A nanobody against an Actinomycetota nucleotidyltransferase

This site asks a binder to bury a patch of hydrophobic side chains while satisfying the carboxylates, arginines and exposed loop backbone around it, all of which are costly to strip of water. The target is a nucleotidyltransferase, or possibly one domain of it, from unclassified Actinomycetota, and the binder is a 118-residue nanobody. The structures and binding outcomes here are all predictions, with no measurements behind them.

Target sequence: MPDAQATELLRRASDAPQNSIRRKLLTAAAFASAGLEGAVLVSGAAVELHTGSYRPTDIDLVGHRKPDQARSLRELGFKKDGRRWLFSFDDEERLAIEVPGDSLGDFDTERPQVIDLAPGELAVISLNDLIMDRLLQATGEEPVAFDEAVRLGVAAYERIDWKKLEERAEHAVDDKSFAGKVLPDVLSRVRREAIRLLRG

Starting nanobody: QVQLVEYGGGSVQAGGYLRLSCVASGSTFRINAMGWYRQAPGKERELVASITRRGRTNYADSVKGRFTISRDNAKNTVYLQMNSLKPEDTAVYYCAAGRWGLYEPDYWGQGTQVTVSS

Structure prediction before any mutation:
């Protein structure tokens, strides 16, 4: 018997616009309802939510896989494709969902933001933990990660706890890893670029 | 982009110990979680232990109390201390790494054989 909450969420996702964050959130919540415990939206779709800007990216969720996950998801119309689960809509959009991990790991310094979707909820990684993830990725000359961090800085400058990020970057330097050594410079560059764009 | 190289595999008698290490190189900024999987012949690969950059650990029930995972972030190296080894621990041990965790690791090593004889 298909998960009733997930079925309703997918019906609403079908009515949502193509290429919209609403469709992604509803689809992610349906997946979580049927397949995960403690699900949290991360990565690109979380960036889209926090910036309000469309991103053509997969949906990434962390959470504990439920028993019978595969059967439950297939009953709803998800199809497994390697590491991804695909859902196809009548307007030809396909969304892909990955579950790369079971928790936020070290990106749990703040409680996730909870989105009420009635029925059900979807947790989303906090803005401050999200930007820290983007900054860490940007330490390796990743233009997309740097750009995403700047976009978060522009969209949510006053909501970002820059002092907390600076303190966390300083602790990473004490760790003596390569990424930790360069993280304060990456943070400074992202903040300066966000300020520049806000003034322009 | 990320290369993972395992060291320390070999043969040991039951009740013995081994210490595995795995060195990550390349774009190591992509890694938050590191750890170990193992695969015995005819079985599926299973997660043995994981550790985050901040040192949060997780273990399979079958190894709790016998195996200890640890990490040196300055050297991008993860270690697995395997004590009280049993024949059922015989497997190829793979280093794994990922951004969010190890359910779907982004990077894999080539594996090192561990053999525990009676």
């Amino acid at each position: 018997m298909p998960d009733a909450q997930a079925t309703e969420l997918l019906r609403r996702a079908s009515d949502a616009p193509q290429n919209s964050i609403r469709r992604k959130l509803l689809t992610a919540a349906a997946f979580a309802s049927a397949g995960l415990e403690g699900a949290v939206l991360v990565s690109g779709a979380a960036v889209e939510l926090h910036t309000g800007s469309y991103r053509p990216t997969d949906i990434d969720l962390v959470g504990h896989r439920k028993p019978d996950q595969a059967r439950s998801l297939r009953e709803l119309g998800f199809k497994k494709d390697g590491r991804r689960w695909l859902f196809s809509f009548d307007d030809e959009e396909r969304l892909a969902i990955e579950v790369p991990g079971d928790s936020l790991g070290d990106f749990d310094t703040e409680r996730p933001q909870v989105i009420d979707l009635a029925p059900g909820e979807l947790a989303v990684i906090s803005l401050n933990d999200l930007i820290m993830d983007r900054l860490l990725q940007a330490t390796g000359e990743e233009p997309v990660a740097f750009d995403e961090a700047v976009r978060l800085g522009v969209a949510a400058y006053e909501r970002i706890d820059w002092k907390k990020l600076e303190e966390r970057a300083e602790h990473a330097v004490d760790d003596k890893s390569f990424a930790g050594k360069v993280l304060p410079d990456v943070l400074s560059r992202v903040r300066r670029e966000a300020i520049r764009l806000l003034r322009g | 982009q990320v290369q993972l190289v395992e060291y320390g595999g070999g043969s040991v008698q039951a009740g013995g110990y081994l210490r595995l290490s795995c060195v990550a190189s390349g774009s190591t900024f992509r890694i938050n979680a590191m750890g170990w999987y193992r695969q015995a012949p005819g079985k599926e690969r299973e997660l043995v232990a994981s550790i985050t950059r901040r040192g949060r650990t997780n273990y399979a029930d079958s190894v709790k109390g016998r195996f200890t995972i640890s990490r040196d972030n300055a050297k991008n190296t993860v270690y697995l201390q395997m004590n009280s080894l049993k024949p059922e621990d015989t497997a190829v041990y793979y280093c794994a790494a990922g951004r969010w965790g190890l359910y779907e690791p982004d990077y894999w090593g080539q594996g090192t054989q561990v053999t525990v004889s009676s």

Numbering is sequential along each chain and follows no antibody scheme. At the start, the binder's CDR3 sets Trp100 against the hydrophobic patch, CDR2 lies along target Gly105 to Asp108, and CDR1 meets target Gln137 and Glu142. Each step mutates the incumbent, the best design so far, and is judged against it.

1. Trp100 to Leu, Tyr103 to Trp and Glu104 to Ser, all in CDR3, seem to hurt predicted binding badly. The original residues cover the hydrophobic patch, lie against target Gly101 and Asp102, and form salt bridges with target Arg65 and Arg83. The variant cannot be placed reliably and no single mutation can be blamed. The starting design stays.

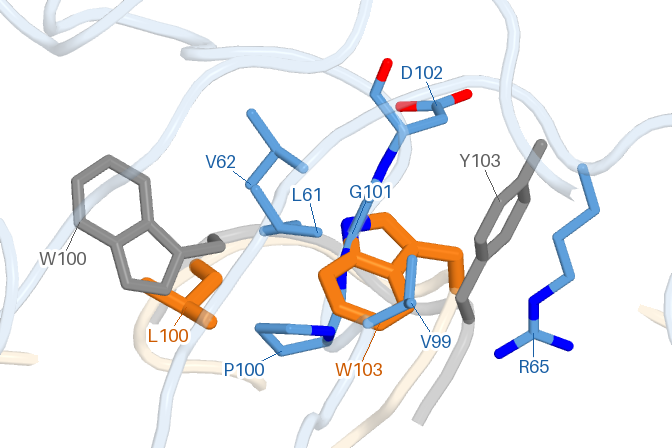
Trp100 to Leu and Tyr103 to Trp, laid onto the earlier pose near target Val62, Arg65 and Pro100, with old side chains gray, new ones orange and target residues blue. These views use one predicted model apiece and draw its polar contacts as dashes; the text goes by what most predictions agree on, which may be fewer bonds.

2. My guess from the model is that Arg54 to His, in CDR2, weakens binding. The arginine rests on target Asp106 and hydrogen bonds to it through the backbone. Histidine might ease repulsion from the nearby target Arg168, but its pose is too uncertain to explain the loss. Arg54 stays.

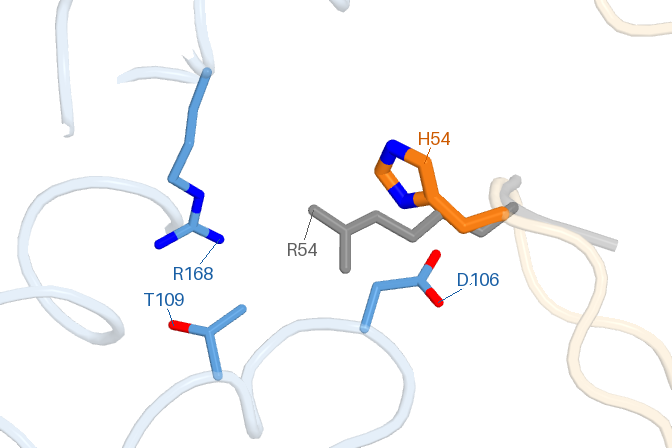
Arg54 to His, with target Asp106, Thr109 and Arg168.

3. Phe29 to Asn in CDR1, with Trp100 to Phe and Glu104 to Asn in CDR3, brings a predicted gain in complex formation. Asn29 turns packing into hydrogen bonds with target Glu142 and the Gln137 backbone. Phe100 keeps most of the tryptophan's hydrophobic partners, though not its hydrogen bond to target Ser43, and Asn104 trades salt bridges for a side-chain hydrogen bond to target Arg83. This step cannot divide the credit, and all three mutations pass into the new incumbent.

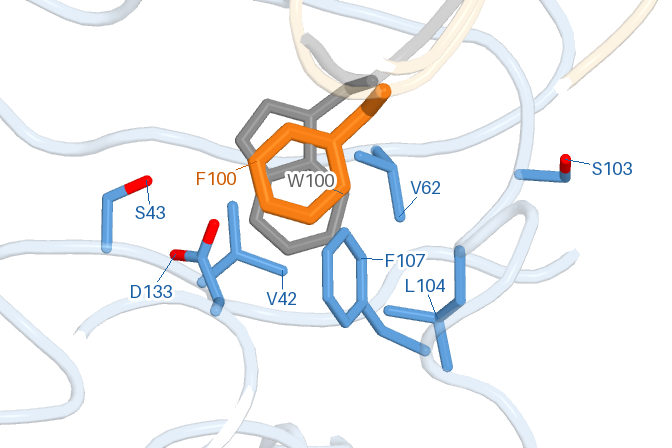
Trp100 to Phe, with target Val42, Val62, Leu104 and Phe107.

4. For Arg99 to Gln in CDR3, the computed verdict is that binding worsens. The arginine only grazes target Ser43, Asp60, Phe107 and Gln137, whereas glutamine hydrogen bonds to target Asp133, and binder Phe100 gains a backbone hydrogen bond. These contacts do not explain the loss; perhaps the positive charge is useful among the acidic groups. The incumbent stands.

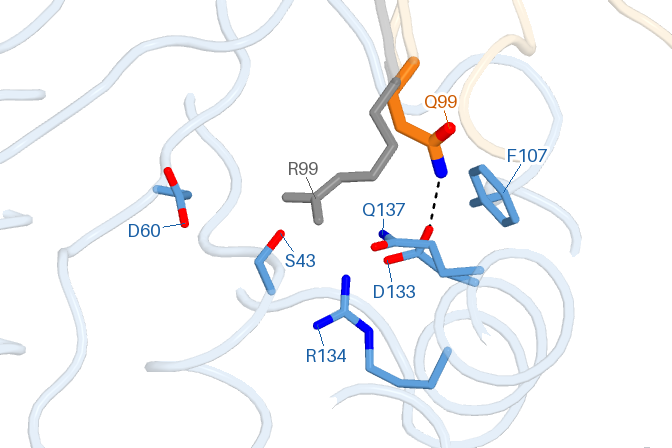
Arg99 to Gln, with target Asp60, Asp133 and Gln137.

5. Where Arg56 to Tyr is made in CDR2, predicted affinity slips. The arginine forms a salt bridge with target Asp108 and a hydrogen bond to the target Gly105 backbone, while tyrosine finds no lasting partner. Binder Thr52 also loses its packing against target Asp106. Reach and positive charge probably both count here, and Arg56 is kept.

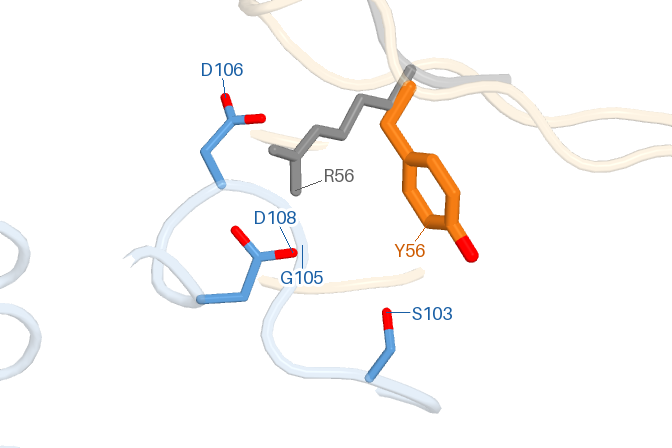
Arg56 to Tyr, with target Gly105, Asp106 and Asp108.

6. Should Arg30 to Lys in CDR1 be adopted with Arg99 to Gln and Asn104 to Asp in CDR3, the target is expected to be held more weakly. Lys30 preserves the salt bridge to target Glu142, Gln99 hydrogen bonds to target Asp133 and Gln137, and Asp104 pairs with target Arg83. Binder Asn29, however, loses its bond to Glu142. Gln99 is a suspect, having lost on its own, but the others are not cleared. None is retained.

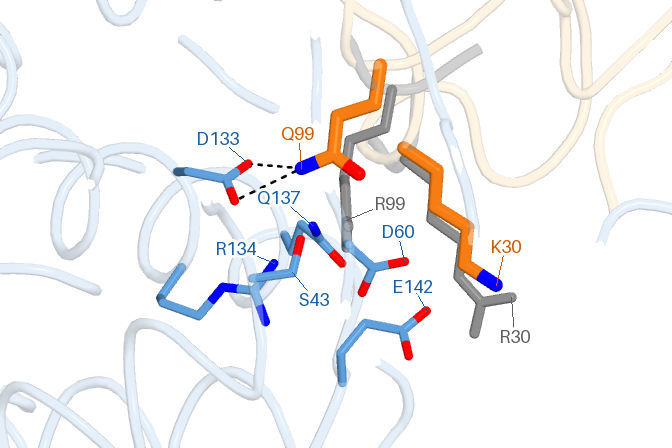
Arg99 to Gln and Arg30 to Lys, with target Asp133, Gln137 and Glu142.

7. Thr52 to His, in CDR2, appears to damage modelled binding severely. Threonine packs against target Asp106 and hydrogen bonds to it, while histidine hardly makes contact, and binder Asn29 and Asn32 each lose an interaction too. The ring probably cannot fit where the small hydroxyl meets the carboxylate. Thr52 remains.

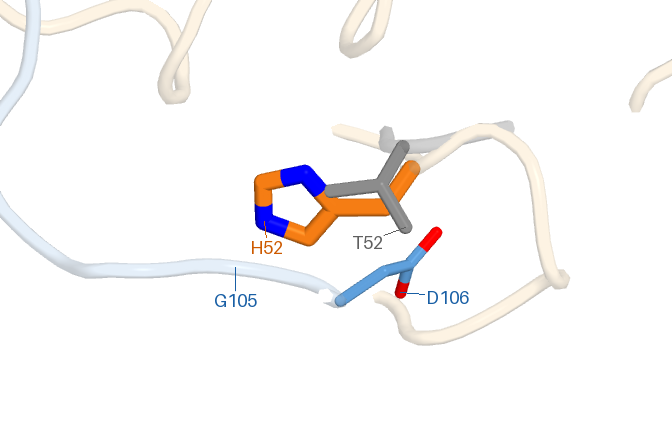
Thr52 to His, with target Gly105 and Asp106.

8. My reading of the prediction is that Phe100 to Tyr, in CDR3, leaves binding about unchanged. The ring still meets target Val42, Val62, Pro100 and Phe107, gaining a hydrogen bond to target Asp133 and losing its packing with target Leu104. These effects may cancel, and the incumbent keeps Phe100.

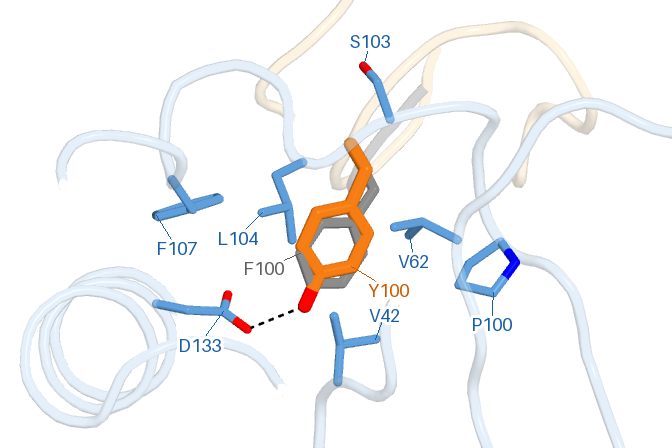
Phe100 to Tyr, with target Val42, Leu104, Phe107 and Asp133.

9. Arg53 to Tyr and Arg54 to Tyr in CDR2, with Asn104 to Trp in CDR3, bring a large computed loss in complex formation. The tyrosines keep the arginines' partners, target Ser177 and Asp106, and add others including target Arg168, His171 and Ala179. Trp104 leans on target Arg65 but gives up the side-chain hydrogen bond to target Arg83. The broader contact does not account for so large a loss, and all three are dropped.

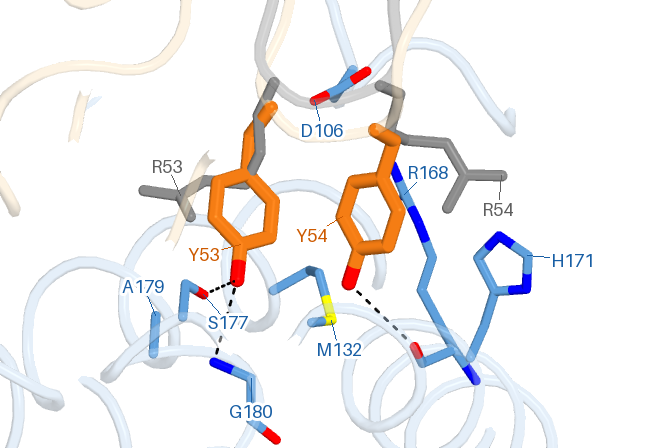
Arg53 to Tyr and Arg54 to Tyr, with target Asp106, Arg168, His171 and Ser177.

10. The predicted verdict on Gly101 to Tyr in the binder's CDR3 is much worse binding. Glycine just brushes the target loop from Pro100 to Asp102, and tyrosine packs against Asp102. A bulky ring may crowd the loops or shield that carboxylate from water, although the contacts alone do not show this. The incumbent is unchanged.

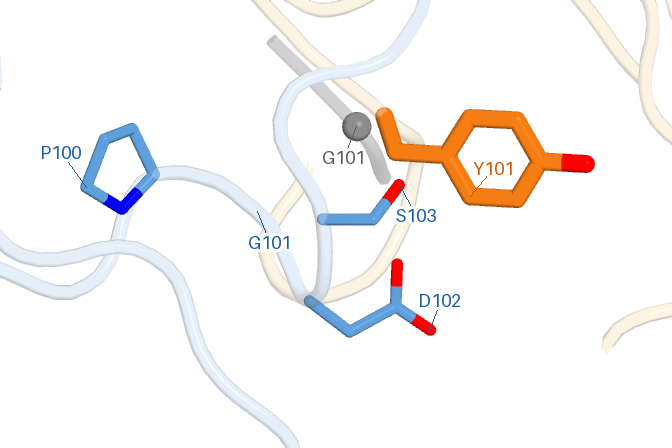
Binder Gly101 to Tyr, with target Pro100, Gly101, Asp102 and Ser103.

11. With the CDR1 reversion Asn29 to Phe, modelled affinity falls. The ring lies against target Gln137, Gly140 and Glu142 again, but cannot make the amide's hydrogen bonds. This isolates one mutation from step 3 and suggests that Asn29 contributes by matching a polar surface, so it stays.

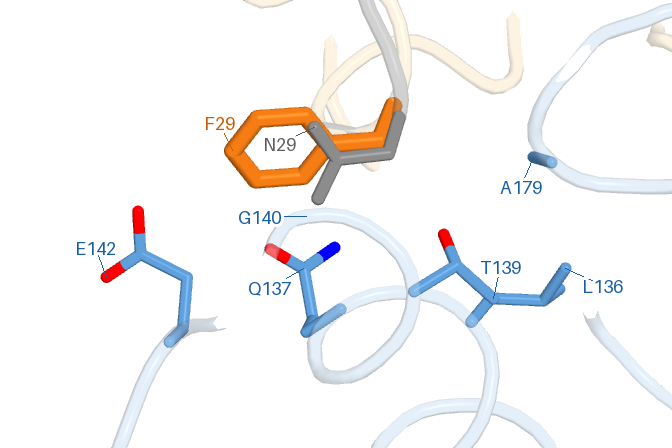
Asn29 to Phe, with target Gln137, Gly140 and Glu142.

12. If Tyr103 to Ser is adopted in CDR3, the target is predicted to be held more tightly. Tyrosine spreads over target Arg65, Val99, Gly101 and Asp102, whereas serine packs only against Asp102 and hydrogen bonds to its backbone. A well-placed hydroxyl apparently suits this loop better than a broad ring, and the variant becomes the incumbent.

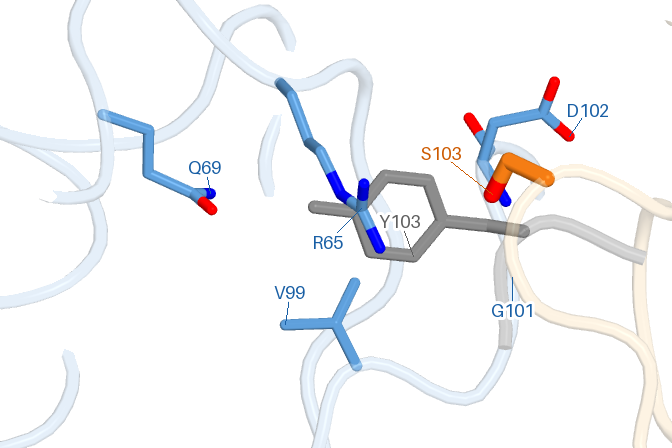
Tyr103 to Ser, with target Arg65, Val99, Gly101 and Asp102.

13. Gly101 to Ser, in the binder's CDR3, seems to help computed binding. Where glycine makes only glancing contact, serine hydrogen bonds to both the backbone and the side chain of target Asp102. Together with step 10, this suggests room for a small polar group but not a large ring. Binder Ser101 joins the incumbent.

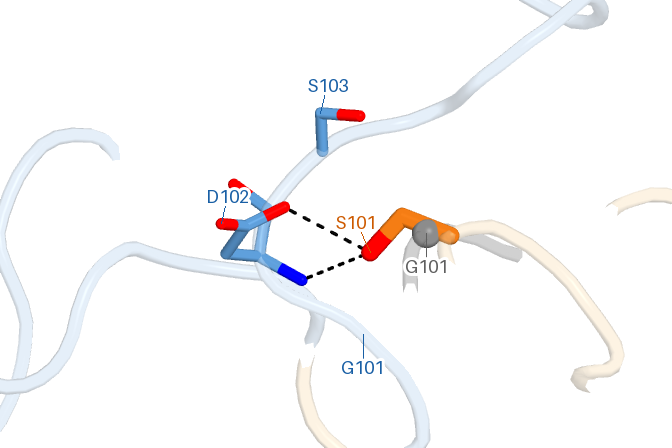
Binder Gly101 to Ser, with target Gly101, Asp102 and Ser103.

14. I expect from the model that Arg99 to Tyr, Asn104 to Glu and Asp106 to Trp, in the binder's CDR3, weaken binding. In this incumbent Arg99 forms a salt bridge with target Glu98; tyrosine instead engages target Phe107, Asp133 and Gln137. Glu104 pairs with target Arg65, but target Arg83 loses both the side-chain hydrogen bond from Asn104 and the salt bridge from binder Asp106. The lost pairings may outweigh the new ones, though no mutation is isolated. The incumbent holds.

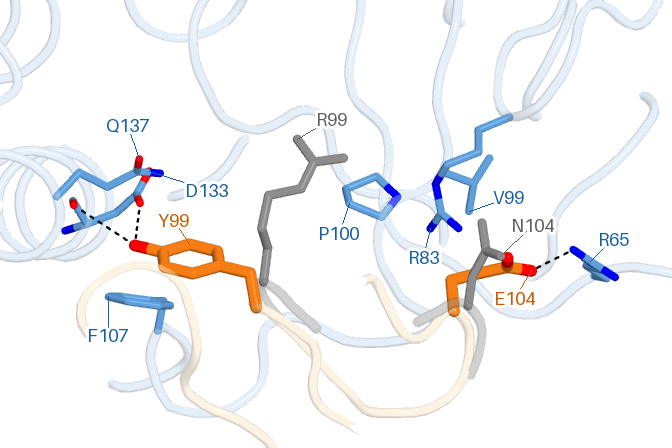
Arg99 to Tyr and Asn104 to Glu, with target Arg65, Arg83, Phe107 and Asp133.

15. For Phe100 to Gly in CDR3, the predicted consequence is a large loss of binding. The ring contacts target Val42, Val62, Pro100, Leu104 and Phe107, while glycine scarcely reaches Pro100. The pose shifts, and the binder's framework Asn73 lets go of target Asp175. The ring probably anchors the whole nanobody, and it is kept.

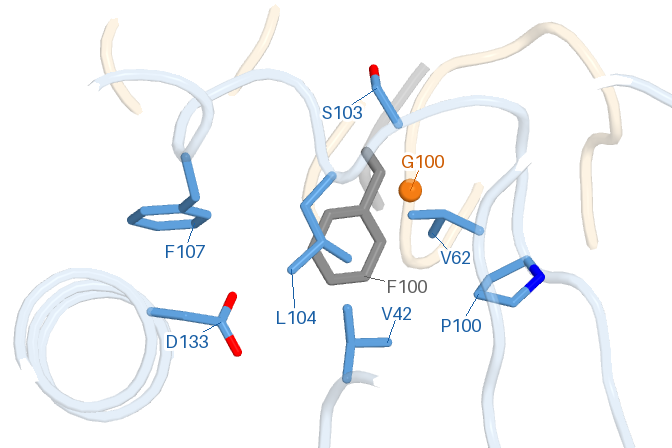
Phe100 to Gly, with target Val42, Val62, Pro100, Leu104 and Phe107.

16. Where Pro105 to Lys is made in CDR3, computed affinity declines. Proline's backbone hydrogen bonds to target Arg83, whereas lysine loses that bond and brings a positive charge close to target Lys80. Binder Asn104 also loses its bonds to target Arg83 and Val99. Repulsion and a looser loop may outweigh the contacts gained elsewhere, and Pro105 stays.

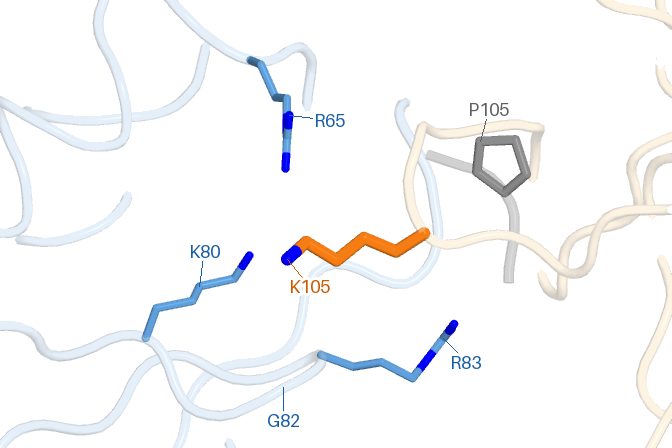
Pro105 to Lys, with the old binder laid onto the new pose near target Lys80, Gly82 and Arg83.

The best design is the incumbent from step 13, predicted to bind far better than the start. It carries Phe29 to Asn, Trp100 to Phe, Gly101 to Ser, Tyr103 to Ser and Glu104 to Asn.

Final nanobody: QVQLVEYGGGSVQAGGYLRLSCVASGSTNRINAMGWYRQAPGKERELVASITRRGRTNYADSVKGRFTISRDNAKNTVYLQMNSLKPEDTAVYYCAAGRFSLSNPDYWGQGTQVTVSS

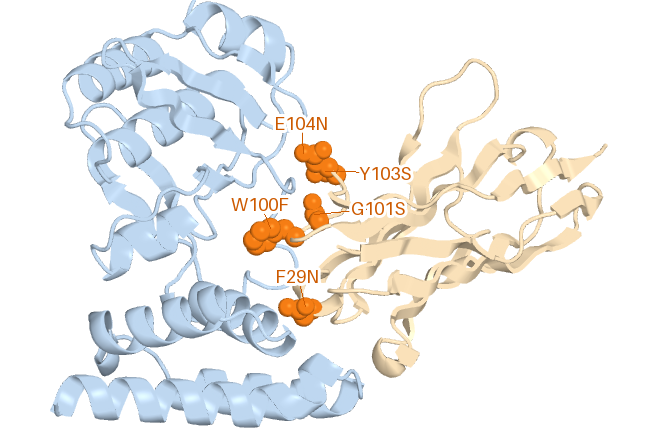
The final complex, with the target pale blue, the binder pale orange and the side chains that differ from the start as orange spheres.

The predictions favor an aromatic anchor surrounded by closely matched polar groups. Binder position 100 takes Phe or Tyr about equally well against the hydrophobic patch. Small hydroxyl side chains at binder positions 101 and 103 suit target Asp102, and an amide at position 29 suits the target surface around Gln137. In CDR2, they favor keeping Thr52 and Arg54 on target Asp106, and Arg56 on target Asp108. In CDR3, they favor keeping Arg99 and the Asn104, Pro105 and Asp106 stretch that holds target Arg83, although within that stretch only the proline is tested alone. They disfavor removing the anchor, placing rings at binder positions 29, 52, 56 or 101, and putting lysine at position 105 beside target Lys80. Added contact from bulky side chains is, by itself, a poor guide to predicted binding at this site.